# Mutating a minibinder against a LysR family regulator

The target is a LysR family transcriptional regulator from Pseudomonadota, possibly just one domain of it: MATDLDDLNDFVAVARARGFREAARTAGTSASRLSDTVRRLEAQLGVRLFNRTTRSVALTQAGQELLARLAP

The starting binder has 74 residues: MESVDDYLDRLIDELGASDEYSRELREAIRAFAASGGSRRASRRIVRVAERMIRDEGLDRRSVSFVVALIRFAA

Modelled complex:
């Protein structure tokens, strides 16, 4: 199985690309797989990292804070 | 349901450090949590992490991610 550390890398990739489709294209995977990875990470941390709107992918305040710590 | 602490345990194991450094890191994390996130306890975590990288050749990015997550979750 993909490592838990890989999930953090995937989070950073999605946050930087500001989208699951763009991050998935760059990483050579599917947007659905990245979405599942992020949902798993959110469950592990007990917080939402992305807003669940239909038009855009935006970080929550918690998501911005995590990104800043992982990729300063 | 798995707790944040259980998740952190798995991440620490994934680093692949020696038993001694893994124990030191966990002790530093416990002290950090017990202190409410004090700066002294935070510096202890960083020092153990740097020694893990220097002495055991662990991947700096991976170790830094774990440290970042510990501090984020506090």
């Amino acid at each position: 199985m993909a490592t838990d550390l890989d999930d953090l890398n995937d989070f950073v990739a999605v946050a930087r690309a500001r989208g699951f489709r763009e991050a998935a294209r760059t990483a050579g995977t599917s947007a659905s797989r990245l979405s599942d990875t992020v949902r798993r990470l959110e469950a592990q941390l007990g917080v939402r990292l992305f807003n669940r709107t239909t038009r855009s992918v935006a970080l929550t305040q918690a998501g911005q804070e995590l990104l800043a710590r992982l990729a300063p | 349901m798995e707790s944040v602490d259980d998740y952190l345990d798995r991440l620490i194991d994934e680093l692949g450090a020696s038993d001694e450094y893994s124990r030191e890191l966990r002790e530093a994390i416990r002290a950090f949590a017990a202190s409410g996130g004090s700066r002294r306890a935070s510096r202890r975590i960083v020092r153990v992490a740097e020694r893990m990288i220097r002495d055991e050749g662990l991947d700096r990015r991976s170790v830094s991610f774990v440290v970042a997550l510990i501090r984020f979750a506090a």

The site is a mostly helical patch of the target, with a hydrophobic surface that includes L5, L8, L45, V47, L66 and L70, alongside polar D4, N9, Q44, E65 and R69. The binder meets it mainly through helices 1 and 4. All structures and binding effects described here are computed, and none has been measured.

Each variant is made from the best design so far, the working design, and compared with it. Residues belong to the binder unless marked as the target's.

## L to V at position 11 and S to N at position 62

L11 in helix 1 rests against target D4 and L5, while S62 in helix 4 only grazes target L5. The predicted interaction benefits from this pair of mutations, and both enter the working design.

V11 keeps only the contact with target D4, and E14 also lets go of target L5. However, N62 now sits against that leucine, and L69 reaches target L8. Some packing seems to shift toward helix 4, though neither mutation can be credited alone.

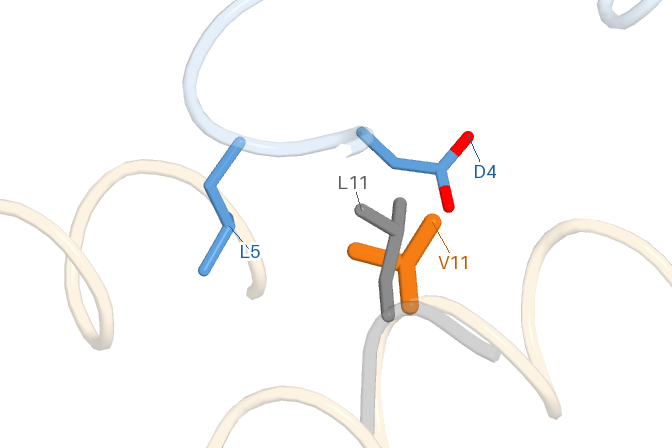
L to V at position 11 near target D4 and L5, with the old side chain gray, the new one orange and target residues blue. The close-ups each come from a single predicted structure, whose polar contacts are dashed; the discussion ignores those that don't recur across predictions.

## Y to L at position 7

Y7 in helix 1 lies against target D4, Q44 and L45. The computed consequence for complex formation is a large loss, so tyrosine stays.

L7 touches the same residues, and V11 and E14 regain target L5, but L69 loses target L8 and L45. The larger ring may hold the binder at an angle that lets helix 4 pack well.

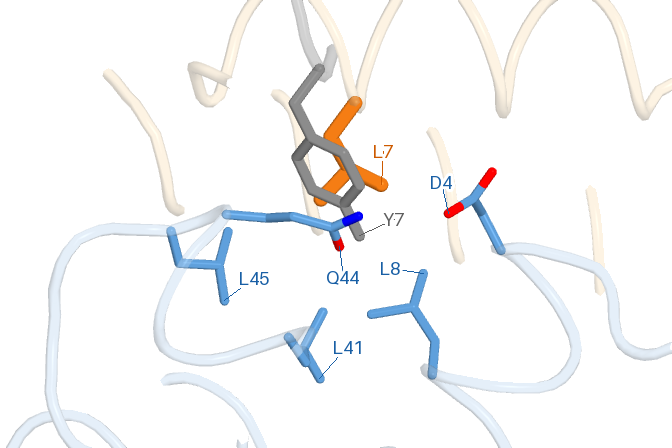
Y to L at position 7, with target D4, L8, L41, Q44 and L45.

## L to Y at position 69 and F to H at position 72

In helix 4, L69 contacts target L8 and L45, and F72 nestles among target L45, V47, A62, E65, L66 and R69. In the predictions, the pair appears to compromise binding severely, and it is dropped.

The variant has no reliable placement on the target. A bulkier residue at 69 might crowd the interface, and a more polar ring at 72 might suit the hydrophobic surface poorly, but the effects cannot be separated.

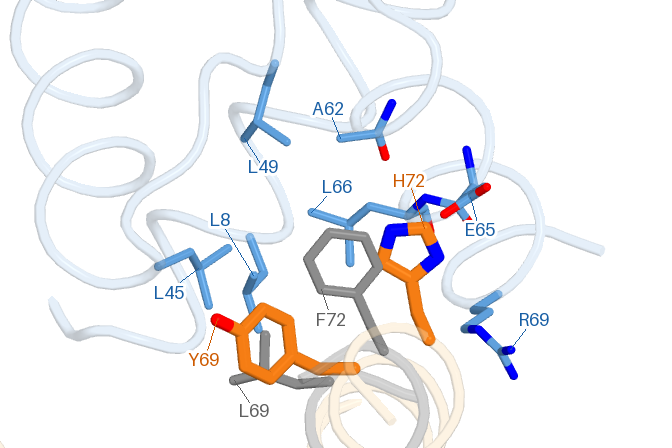
L to Y at position 69 and F to H at position 72, laid onto the working design's pose near target L8, L45, L66 and R69.

## L to N at position 69 and F to L at position 72

The same two residues, which together cover target L8, L45 and the patch around target L66, now become an amide and a smaller aliphatic group. The modelled interaction suffers badly, and neither mutation is kept.

The binding geometry is again uncertain. Burying asparagine against leucines could be costly, as could leaving part of the phenyl ring's space empty.

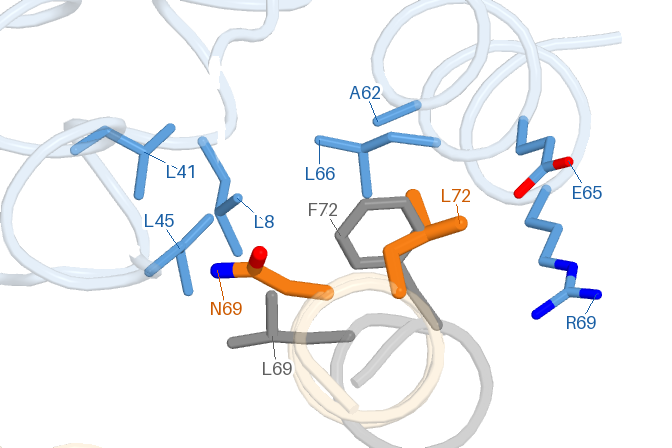
L to N at position 69 and F to L at position 72, with target L8, L45, A62 and L66.

## R to F at position 10

R10 in helix 1 forms a salt bridge with target D4. The predicted result for complex formation is a heavy loss, so arginine remains.

No dependable pose emerges. Phenylalanine cannot pair with aspartate, and losing the positive charge may also leave the repulsion between E14 and target D4 uncompensated.

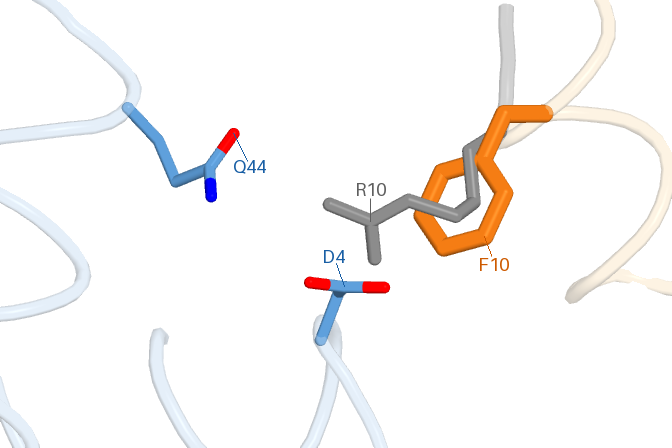
R to F at position 10, laid onto the working design's pose beside target D4 and Q44.

## R to E at position 71

R71 in helix 4 makes only glancing contact with target R69. By the calculations, this mutation appears to boost binding, and it joins the working design.

E71 forms a salt bridge with target R69. The likely explanation is simple, since two neighboring positive charges become an attractive pair with no other contact changing.

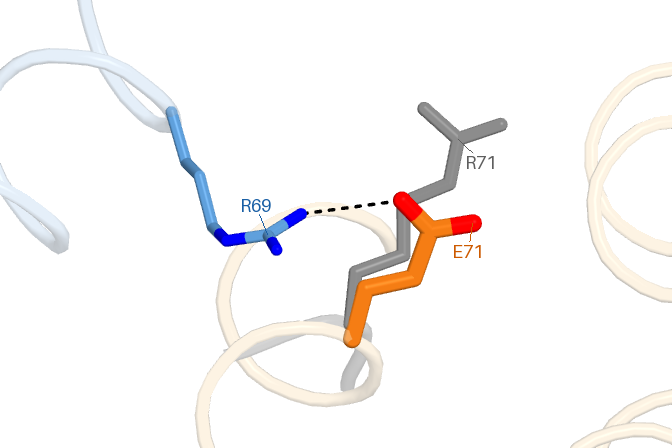
R to E at position 71, with target R69.

## S to P at position 3 and A to L at position 73

Neither S3, in the opening loop, nor A73, in helix 4, touches the target consistently. The predicted interaction is essentially unaffected, and the working design stays as it is.

P3 brushes target Q44 and L73 brushes target L45. Elsewhere, Y7 gains target L41, R10 hydrogen bonds to target Q44, and R61 forms a salt bridge with target D6. Against that, L69 and F72 lose target L45, and F72 loses target V47. The gains and losses may simply cancel.

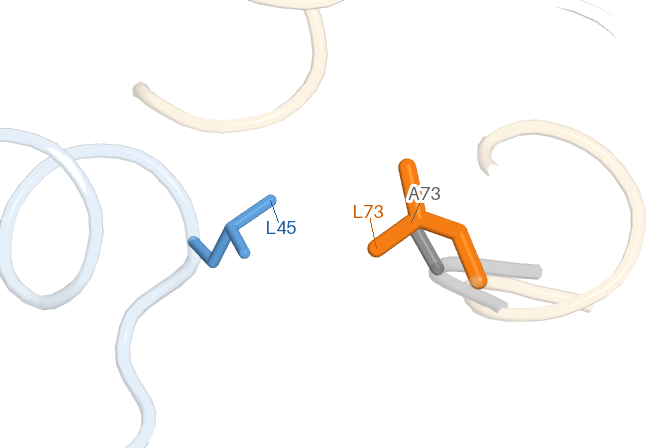
A to L at position 73, with target L45.

## Y to L at position 7 and V to L at position 11

Y7 contacts target D4, Q44 and L45, and V11, here returned to its starting leucine, contacts target D4. The computed effect on complex formation is a large loss, and the pair is discarded.

The complex is too uncertain to read contacts from. Leucine at position 7 already does poorly alone, and restoring L11 evidently fails to rescue it.

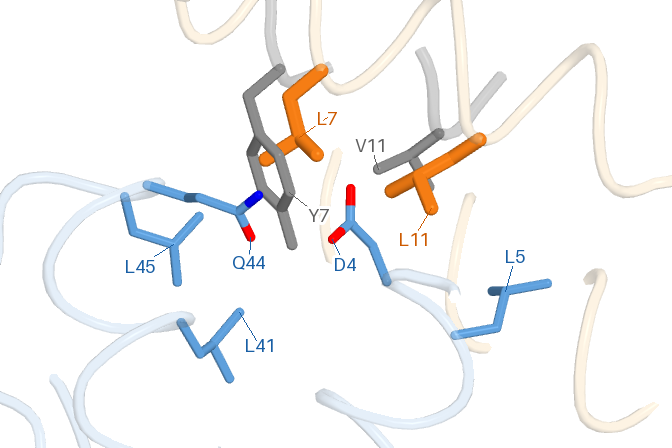
Y to L at position 7 and V to L at position 11, with target D4, L5, L41, Q44 and L45.

## M to P at position 1

M1 begins the opening loop and has no lasting contact with the target. In the model, the mutation appears to be neutral for binding, and it is not carried forward.

Proline forms no steady contact either, which fits a terminus that contributes little to the interface.

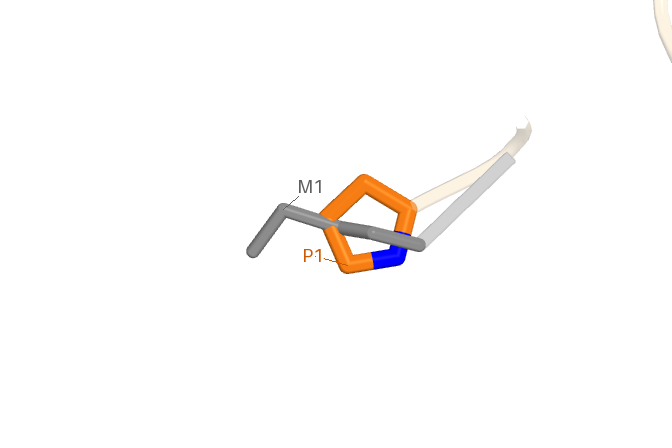
M to P at position 1, with no target residue near enough to draw.

## F to A at position 65

F65 in helix 4 presses against target L8, N9 and L70. The predicted interaction suffers, so phenylalanine is retained.

A65 only skims target L5, L8 and L70, and F72 loses target R69. A methyl group probably leaves too much of this hydrophobic surface uncovered, which may loosen the packing two helical turns away as well.

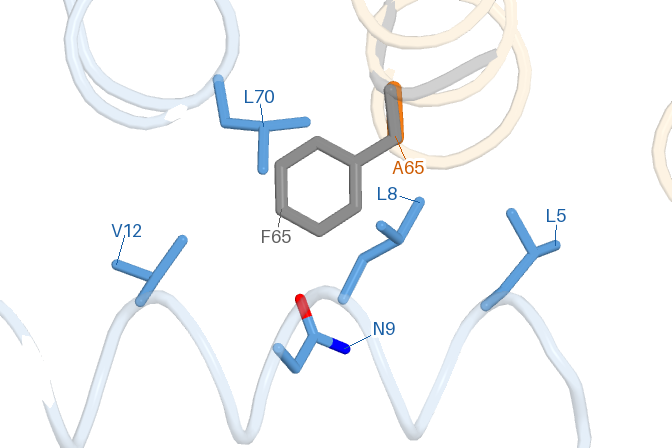
F to A at position 65, with target L5, L8, N9, V12 and L70.

## E to Q at position 14 and A to L at position 68

E14 in helix 1 leans on target D4 and hydrogen bonds to its backbone, despite their like charges. A68 in helix 4 sits against target R69 and L70. The modelled consequence for complex formation is a steep loss, and both mutations are left behind.

No trustworthy pose is available. Glutamine should relieve the repulsion, so crowding by leucine is a tempting explanation, but a weakened backbone hydrogen bond at position 14 is also possible.

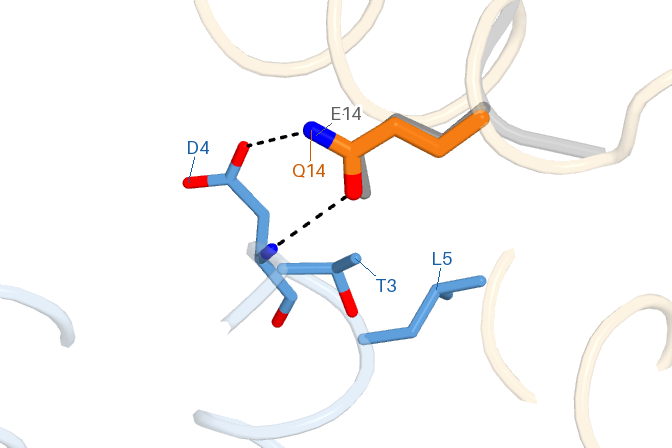
E to Q at position 14, with target T3, D4 and L5.

## F to R at position 72

F72 occupies the patch formed by target L45, V47, A62, E65, L66 and R69. According to the prediction, arginine appears to compromise binding severely, so F72 stays.

The binder cannot be placed with confidence. Although target E65 offers a possible partner, arginine probably brings its charge too close to hydrophobic side chains and to target R69. This single mutation shows that position 72 is sensitive in its own right.

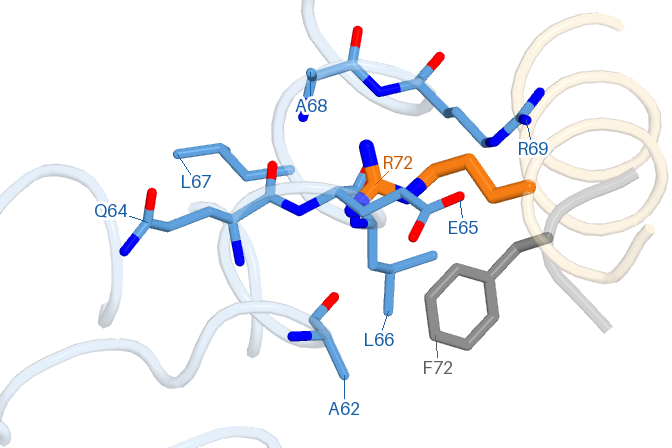
F to R at position 72, laid onto the working design's pose near target A62, E65, L66 and R69.

## V to I at position 67

V67 lies in helix 4 but has no regular contact with the target. The computed interaction is about the same, and valine is kept.

I67 does not engage the target either, so its extra carbon probably matters little. F72 loses its contact with target R69 at no evident cost.

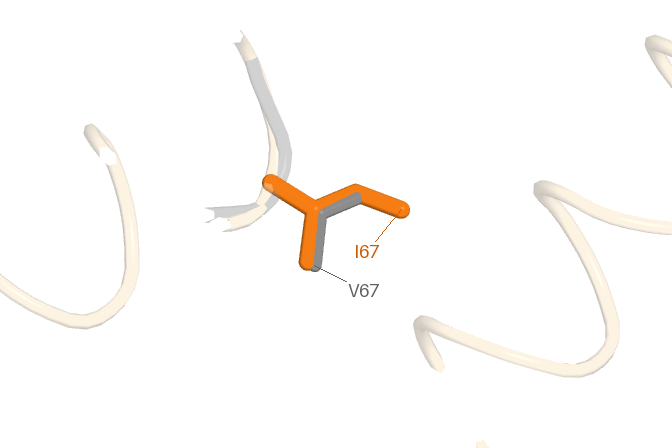
V to I at position 67, with no target residue within drawing range.

## L to Y at position 15 and F to Y at position 65

L15 in helix 1 just reaches target L5, while F65 covers target L8, N9 and L70. The predicted outcome for complex formation is a large loss, and neither tyrosine is adopted.

The bound arrangement is unresolved. A hydroxyl at 65 might be buried without a partner, or the ring at 15 might disturb the binder's own packing.

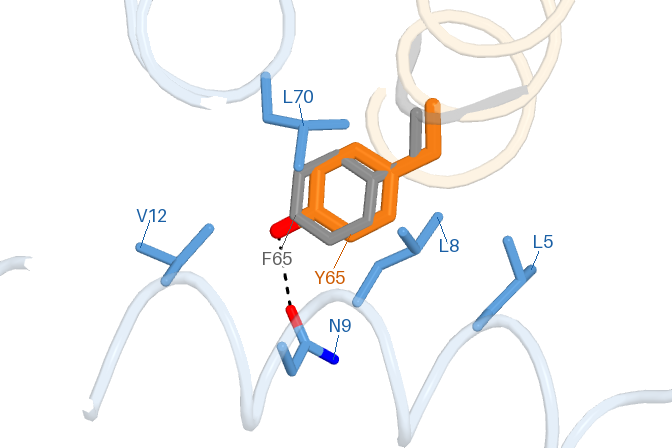
F to Y at position 65, with target L5, L8, N9, V12 and L70.

## N to L at position 62

N62 in helix 4 rests on target L5. The modelled interaction suffers greatly, so asparagine stays.

L62 still contacts target L5, but neighboring R61 loses its hydrogen bond to target N9. Serine and asparagine are both accommodated here, suggesting a preference for a compact polar residue, although the contacts do not explain so large a loss.

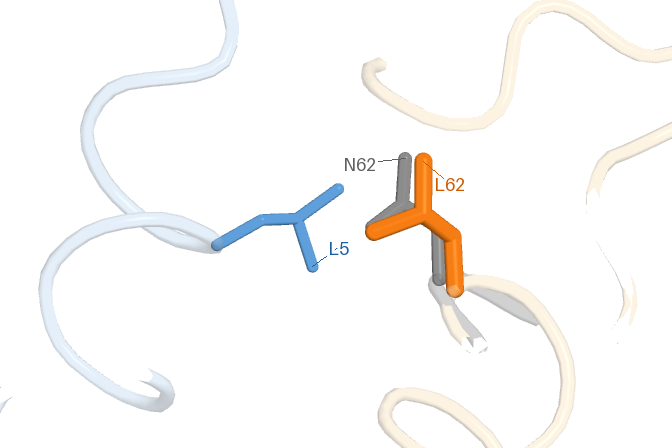
N to L at position 62, with target L5.

## A to D at position 68

A68 is tucked against target R69 and L70. In the calculations, aspartate appears to compromise binding heavily, and it is rejected.

There is no convincing pose to inspect. Aspartate could in principle pair with target R69, but the space beside target L70 may be too tight and hydrophobic. Limited room would also fit the earlier variant carrying leucine here.

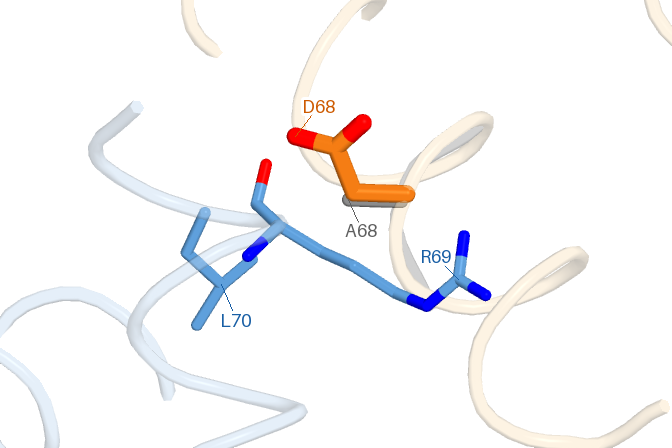
A to D at position 68, laid onto the working design's pose beside target R69 and L70.

## E to S at position 71 and F to Y at position 72

E71 pairs with target R69, and F72 fills the adjacent patch around target V47, A62 and L66. The expected consequence for complex formation is a large loss, so the working design is unchanged.

The variant's position on the target is uncertain. Serine gives up the salt bridge and tyrosine adds a hydroxyl in largely nonpolar surroundings, so either or both could be responsible.

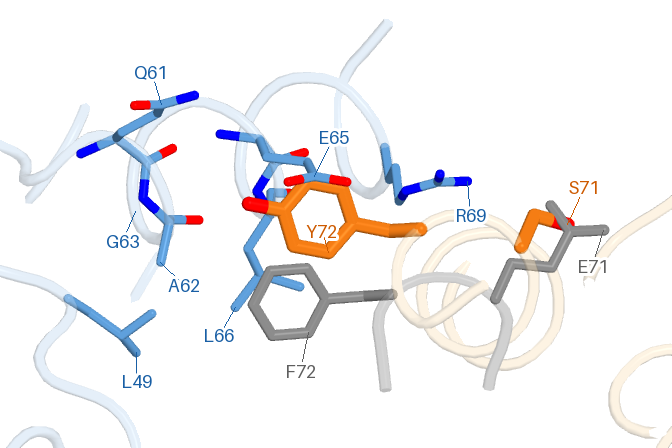
E to S at position 71 and F to Y at position 72, laid onto the working design's pose near target L49, A62, E65, L66 and R69.

## The resulting design and what the target wants

The best design overall carries L to V at position 11, S to N at position 62 and R to E at position 71. It is predicted to bind better than the start, with a confidently modelled interface.

Its sequence is: MESVDDYLDRVIDELGASDEYSRELREAIRAFAASGGSRRASRRIVRVAERMIRDEGLDRRNVSFVVALIEFAA

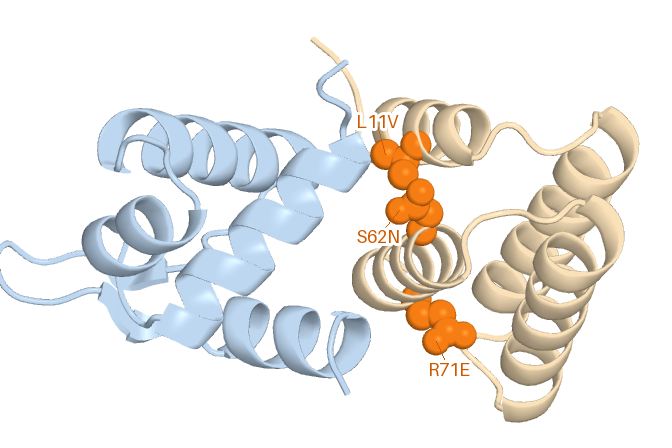
The whole final complex, with the target pale blue, the binder pale orange and side chains that differ from the start as orange spheres.

The predictions favor a hydrophobic face on helix 4, with phenylalanine at 65 and 72, a small alanine at 68 and leucine at 69. Single mutations support the choices at 65, 68 and 72, whereas the case for L69 rests on its contacts and on paired mutations. On helix 1, they favor tyrosine at 7 over leucine, lying against target D4, Q44 and L45.

Around that core, they favor complementary charges, with R10 facing target D4 and E71 facing target R69. They also favor polar N62 beside target L5, in combination with V11. Hydrogen bonds from E2, E14 and R61 to target Q44, D4 and N9, respectively, complete the modelled interface, though none is tested alone.

The changes to avoid, by these predictions, are putting aspartate at 68 or arginine at 72, shrinking the rings at 7 or 65, and making 10 or 62 hydrophobic. The mutations tried at positions 1, 3, 67 and 73, which start without steady target contacts, make little predicted difference.